# Changing a nanobody against secondary thiamine-phosphate synthase

The target is a bacterial secondary thiamine-phosphate synthase.

Target sequence: MKTFQTLLKITTPKRGTYSITDKIEQCVKESGIQSGLCHVFCQHTSASLIITENADPTVREDIEYWMQKTILDGDPAYRHNYEGDDDMSGHIRSMITQSSQTLPVSNNRLNLGTWQGIFLYEHRTGRFERRLVVTTQGA

Starting nanobody, numbered sequentially along the chain: QLQLVESGGGLVQAGGSLRLSCTASGSFSDAGWFRQGPGKEREFVAFIRSYNGNTHYADSVKGRFTISRDNAKNTLYLQMNSLKSEDTAVYYCAADDKYGTTPPLVWGKGTRVTVSS

Computed backbone of the complex, before any changes:
Amino acid sequence: MKTFQTLLKITTPKRGTYSITDKIEQCVKESGIQSGLCHVFCQHTSASLIITENADPTVREDIEYWMQKTILDGDPAYRHNYEGDDDMSGHIRSMITQSSQTLPVSNNRLNLGTWQGIFLYEHRTGRFERRLVVTTQGA
Amino acid sequence: QLQLVESGGGLVQAGGSLRLSCTASGSFSDAGWFRQGPGKEREFVAFIRSYNGNTHYADSVKGRFTISRDNAKNTLYLQMNSLKSEDTAVYYCAADDKYGTTPPLVWGKGTRVTVSS
Repeated sequence: MKTFQTLLKITTPKRGTYSITDKIEQCVKESGIQSGLCHVFCQHTSASLIITENADPTVREDIEYWMQKTILDGDPAYRHNYEGDDDMSGHIRSMITQSSQTLPVSNNRLNLGTWQGIFLYEHRTGRFERRLVVTTQGA
Repeated sequence: QLQLVESGGGLVQAGGSLRLSCTASGSFSDAGWFRQGPGKEREFVAFIRSYNGNTHYADSVKGRFTISRDNAKNTLYLQMNSLKSEDTAVYYCAADDKYGTTPPLVWGKGTRVTVSS
């Protein structure tokens, strides 16, 4: 049983989805692990992880449309409003998505379905540095 | 921000061939070709996966079209053989940014392909 862990730092200049599949694949390759699991943990409360279709970009555009329609920035009912209009909405968006992903590793590669991409979802509208812990474990 | 420019479209007779190019302003990851025919919604054509190089095609073009990439030139290609009138469309490329921190997905402006009978 081998374990390999790397910290990824990703600068997010604005709200949106950022493809991280290639970066995670590189972590898996560097681990030398042939068969096992790759766990990705987002160390933030206003950014998160999603797996969604990577081939048609309009899927992610529609996801963001749904988020804006459903989880308003600056809702006057929010009591947590000191940090700007996108702070509480960022927390809610992160709560309803995922802080972590567990991915299969086969033949020293990610074993994803044809259309699956892995994305960091930045929920705030400003520029941030986001930290992801990537842990690969197996044989 | 990643920018994409398609080229290589034009008028071609049915049964003919064209090669489309999509030149990127930088390195890109997963990428594909889409098309929009007259009066139709945009549809998937072909996709190439960055981490393993696997390719995928819409059923309507399988066996006739080939997607490829040249990473040294930051260019995505679509080789279109045995063209049919139903292949007439504006063709778009789309790609995710490989190394940047900008929001990932960009579309090109499109290149027109017209297949005459």

All structures and binding outcomes here are predictions from modeled, scored interfaces, not measurements.

## Trial 1: R49T

What does threonine do at position 49, in the nanobody's CDR2 loop?

Result: It is predicted to diminish binding. Arg49 hydrogen-bonds to the backbone of target Gly113 and Gln116, which threonine is probably too short to reach. The variant cannot be placed reliably, and the start remains the working design.

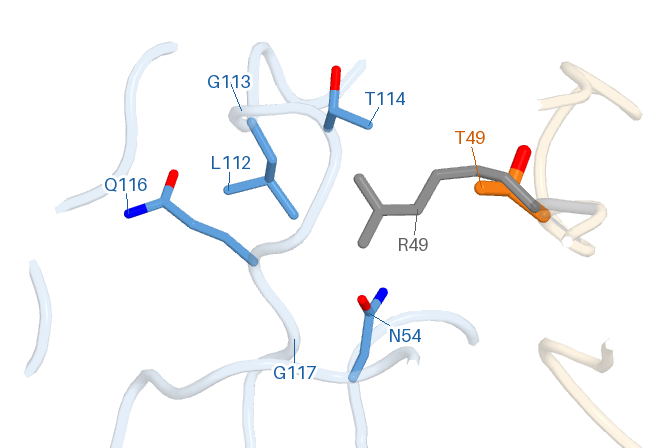
R49T laid onto the earlier pose, with the old side chain gray, the new one orange, and target residues including Gly113 and Gln116 blue. The close-ups each come from a single predicted structure, whose polar contacts are dashed; the discussion ignores those that don't recur across predictions.

## Trial 2: D96L

How does leucine compare with aspartate at position 96, in CDR3?

Result: Leucine is inferior by the score. Binder Asp96 rests against target Ser19 and forms a salt bridge with target Arg60. Leucine has no charge to offer, which may explain why its binding pose is uncertain. Asp96 stays.

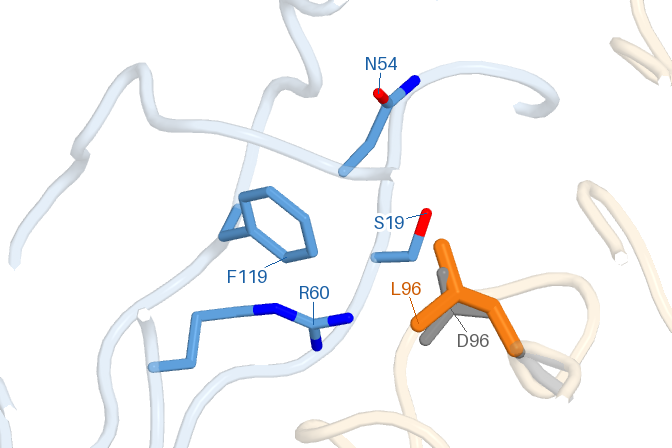
D96L laid onto the earlier pose, beside target Ser19 and Arg60.

## Trial 3: R49G

What happens with glycine at binder position 49?

Result: The change is predicted to be deleterious and is dropped. Glycine has no side chain to replace arginine's hydrogen bonds to the target backbone, and no dependable complex emerges.

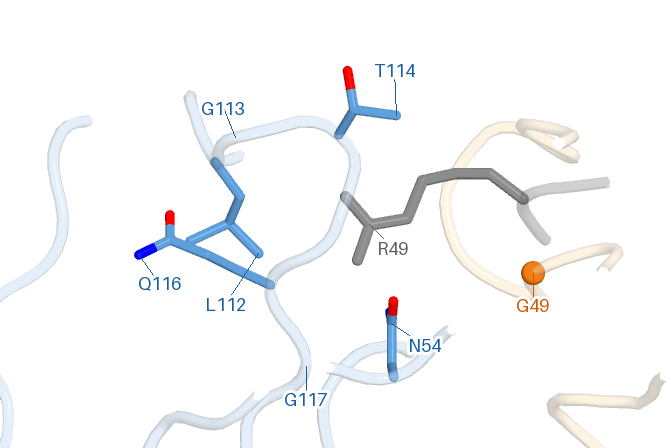
R49G near target Gly113, Thr114 and Gln116.

## Trial 4: D96T and P104S

How do two small polar residues fare in CDR3?

Result: Together they are predicted to diminish binding, so neither is kept. Threonine cannot form the salt bridge to target Arg60, while serine replaces a proline that lies against target Thr17. The pose is uncertain, and the two effects cannot be separated.

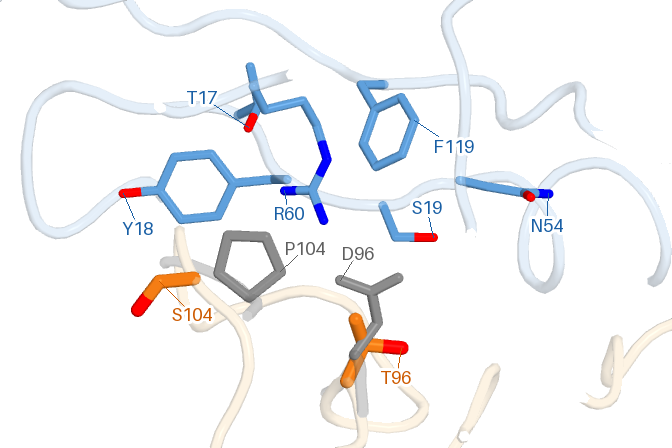
D96T and P104S with target Thr17, Ser19 and Arg60.

## Trial 5: P104G

What if binder Pro104 becomes glycine?

Result: This is predicted to boost binding, and Gly104 joins the working design. Proline only leans on target Thr17, whereas glycine forms a backbone-to-backbone hydrogen bond with it. Glycine's flexibility and its backbone NH, which proline lacks, plausibly allow the pairing.

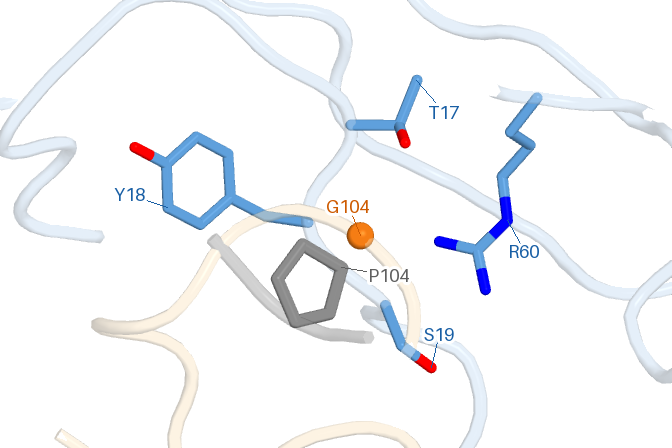
P104G beside target Thr17 and Tyr18.

## Trial 6: S50Y

What does an aromatic ring do at CDR2 position 50?

Result: Tyrosine is far inferior by the score, so serine stays. Binder Ser50 hydrogen-bonds to Asp22 on a target helix. Tyrosine may be too long for that spot, though without a trustworthy pose this is conjecture.

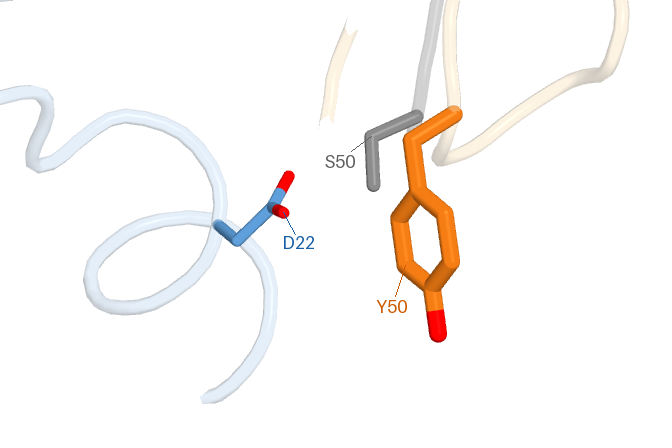
S50Y next to target Asp22.

## Trial 7: Y51G and G100K

What follows from removing a CDR2 ring and adding a CDR3 lysine?

Result: The pair is predicted to be strongly deleterious and is discarded. Binder Tyr51 sits against target Thr21, Glu25 and Leu110, and makes hydrogen bonds with target Arg109, Leu110 and Leu112. Binder Gly100 only grazes the target. Losing the ring could be costly, but so could adding the lysine, and there is no reliable complex to consult.

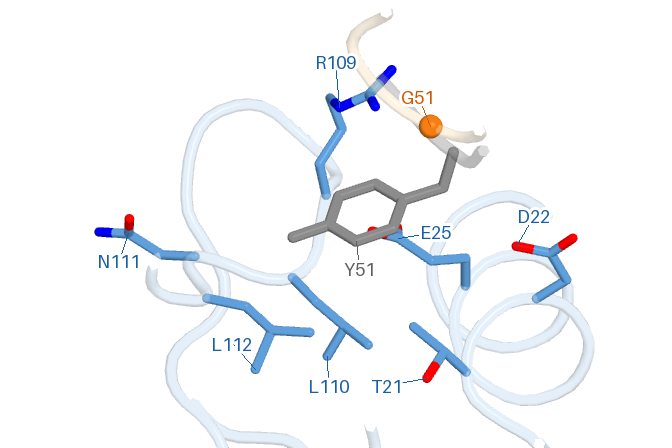
Y51G among target Thr21, Glu25, Arg109 and Leu110.

## Trial 8: T101Y

How does tyrosine fare at CDR3 position 101?

Result: It is predicted to be neutral and is not adopted. Binder Thr101 nestles against target Pro13, while tyrosine merely brushes target Pro13 and Tyr18. Binder Tyr51 also loses contact with target Thr21. The extra bulk appears to buy nothing.

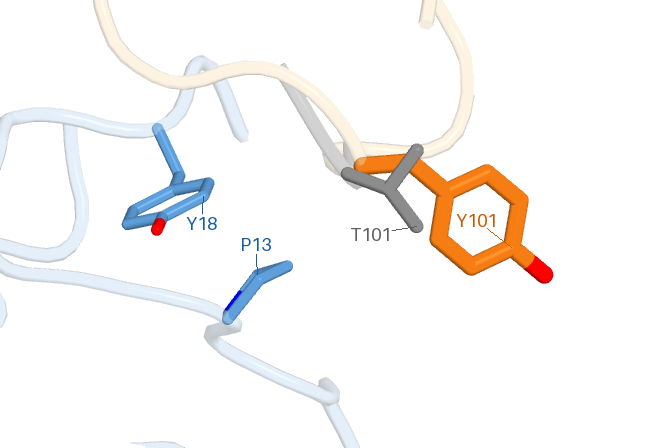
T101Y near target Pro13 and Tyr18.

## Trial 9: D96W

What about tryptophan at binder position 96?

Result: It is predicted to diminish binding sharply, and Asp96 remains. No convincing pose is found. Like leucine, tryptophan gives up the salt bridge to target Arg60, and its bulk may also crowd the space around target Ser19.

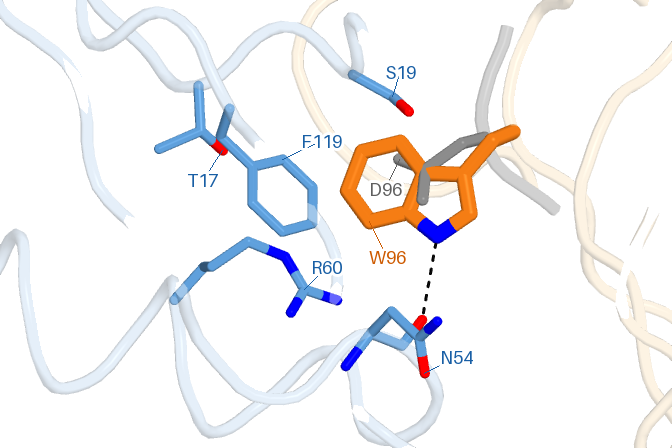
D96W with target Ser19, Arg60 and Phe119.

## Trial 10: R49I

How does a branched hydrophobic residue do at binder position 49?

Result: Isoleucine is inferior by the score and is set aside. In the working design, Arg49 hydrogen-bonds to the backbone of target Gly113, Thr114 and Gln116. Isoleucine, like threonine and glycine, leaves the pose unresolved, suggesting that this target loop favors a long hydrogen-bond donor.

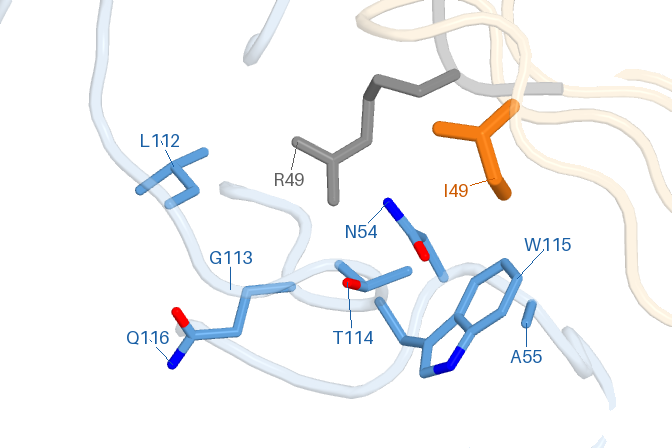
R49I beside target Gly113, Thr114 and Gln116.

## Trial 11: D96E

What if binder position 96 keeps its charge but grows by one carbon?

Result: Glutamate is predicted to be deleterious, so aspartate stays. Glu96 retains the salt bridge to target Arg60 and hydrogen-bonds to target Ser19. Elsewhere, binder Arg49 gains contact with target Asn54, but binder Tyr51 loses its hydrogen bond to the target's Leu110 backbone. Charge alone seems insufficient, and the added length may shift the fit.

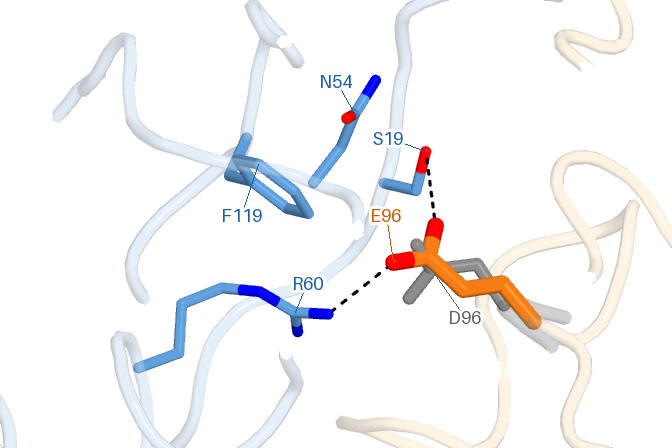
D96E near target Ser19 and Arg60.

## Trial 12: Y99D and T101D

What do two more aspartates do in CDR3?

Result: The pair is superior by the score, and both enter the working design. Binder position 99 skims target Lys23 before and after. Position 101 trades its packing against target Pro13 for light contact with target Thr11, Pro13 and Tyr18. These contacts do not explain the gain, and neither change can be credited alone.

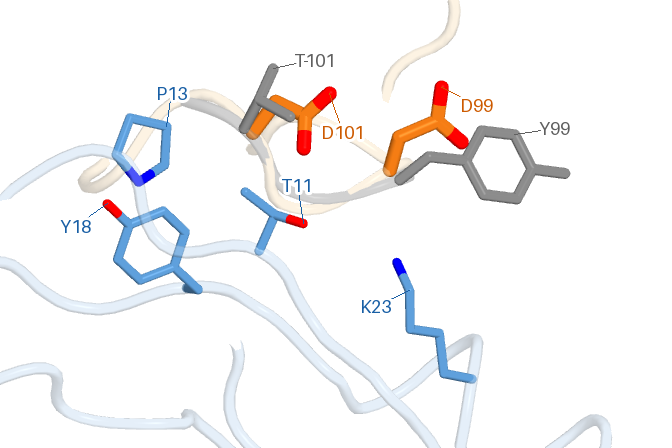
Y99D and T101D with target Thr11, Pro13, Tyr18 and Lys23.

## Trial 13: L105P

How does proline fare at position 105, late in CDR3?

Result: It is predicted to be beneficial and is carried forward. Leucine touches target Pro57, while proline also meets Arg60 and Glu61 on the same helix. Binder Asp101 gains packing with target Thr11 and a salt bridge to target Arg127, and binder Gly104 adds hydrogen bonding to target Thr17. Proline may hold the loop in a shape that helps its neighbors.

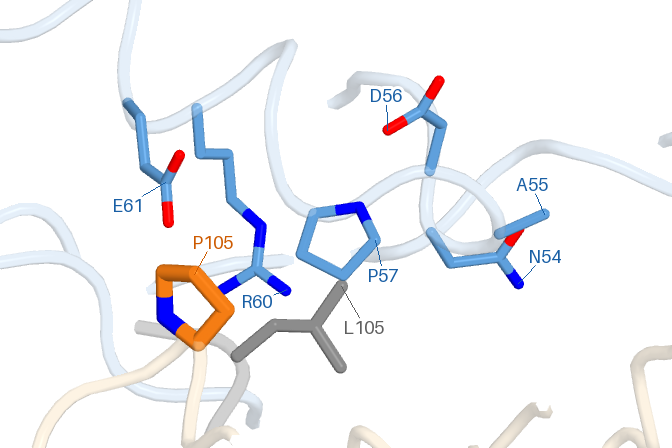
L105P beside target Pro57, Arg60 and Glu61.

## Trial 14: F47Y

What does adding a hydroxyl to binder Phe47 do?

Result: Predicted binding is about the same, and Phe47 stays. Either ring lies against target Asn54, Ala55 and Trp115. Tyrosine adds a hydrogen bond to Asn54, perhaps offset by the cost of taking its hydroxyl out of water.

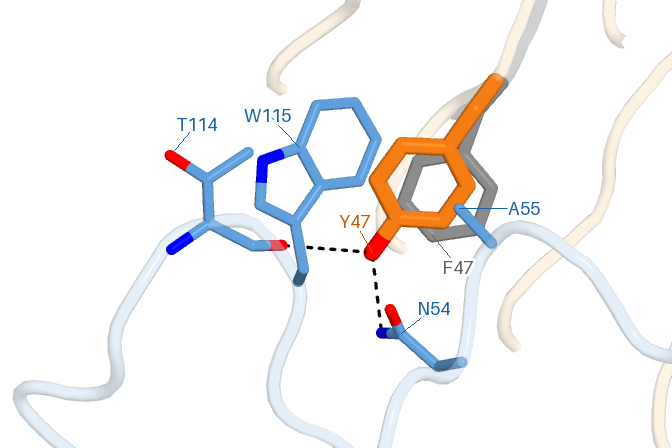
F47Y with target Asn54, Ala55 and Trp115.

## Trial 15: S50H

How does histidine compare with serine at binder position 50?

Result: The two are roughly level by the score, so Ser50 is retained. Histidine keeps the hydrogen bond to target Asp22 and presses against it. Binder Ser29 gains a hydrogen bond to that aspartate, while binder Asp101 loses packing with target Thr11. Unlike tyrosine, this smaller ring seems to fit.

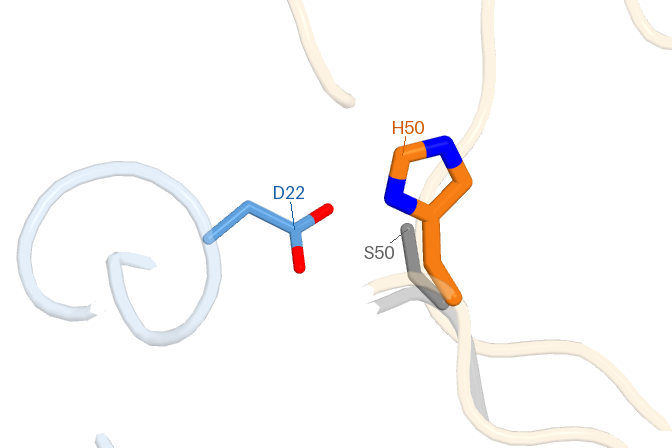
S50H next to target Asp22.

## Trial 16: G104P

What does proline do at position 104 now that its CDR3 neighbors have changed?

Result: It is predicted to diminish binding, and Gly104 stays. Hydrogen bonding to target Thr17 gives way to simple packing, and binder Asp101 loses both its packing with target Thr11 and its salt bridge to target Arg127. Binder Tyr51 regains contact with target Leu110, apparently too little to compensate.

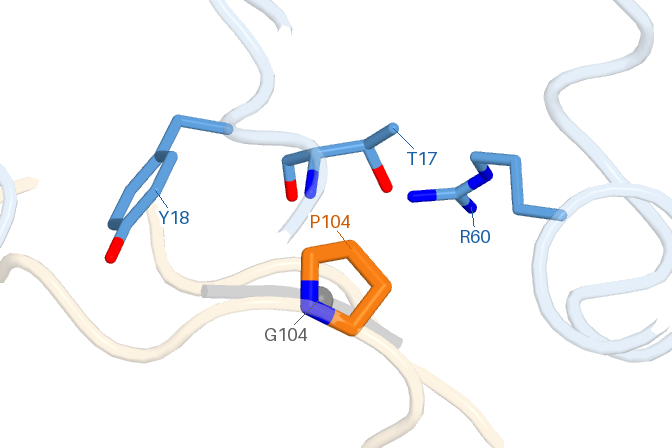
G104P beside target Thr17 and Tyr18.

## The resulting design: Y99D, T101D, P104G and L105P

The best design in the series carries these four changes and is far superior to the start by the score, with a confidently predicted interface.

Its sequence: QLQLVESGGGLVQAGGSLRLSCTASGSFSDAGWFRQGPGKEREFVAFIRSYNGNTHYADSVKGRFTISRDNAKNTLYLQMNSLKSEDTAVYYCAADDKDGDTPGPVWGKGTRVTVSS

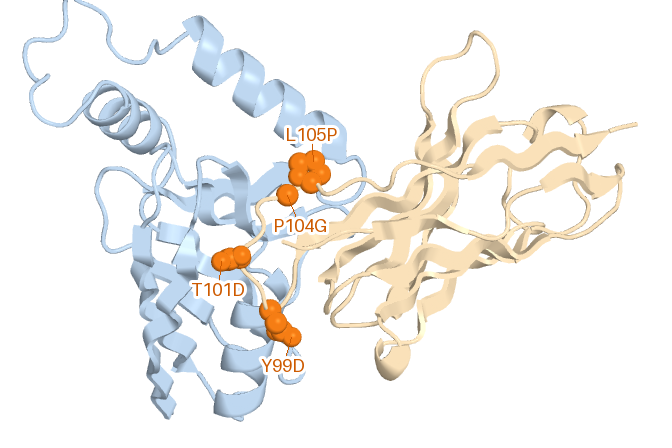
The whole final complex, with the target pale blue, the binder pale orange, and side chains that differ from the start as orange spheres.

## What this target wants from a binder

In CDR2, the predictions favor a long donor, Arg49, for the target backbone at Gly113, Thr114 and Gln116. Serine or histidine at binder position 50 suits target Asp22. The binder's aromatic Tyr51 covers target Thr21 and Glu25, though it is never changed alone, and phenylalanine or tyrosine at binder position 47 fits against target Trp115.

In CDR3, they favor a short acid, Asp96, opposite target Arg60, along with Gly104 for backbone pairing with target Thr17 and Pro105 against the target's Pro57 helix. Binder Asp99 and Asp101 are favored as a pair, with Asp101 reaching target Arg127 when Gly104 and Pro105 are both present.

The predictions argue against short or hydrophobic residues at binder position 49, tyrosine at 50, uncharged or longer side chains at 96, and proline at 104.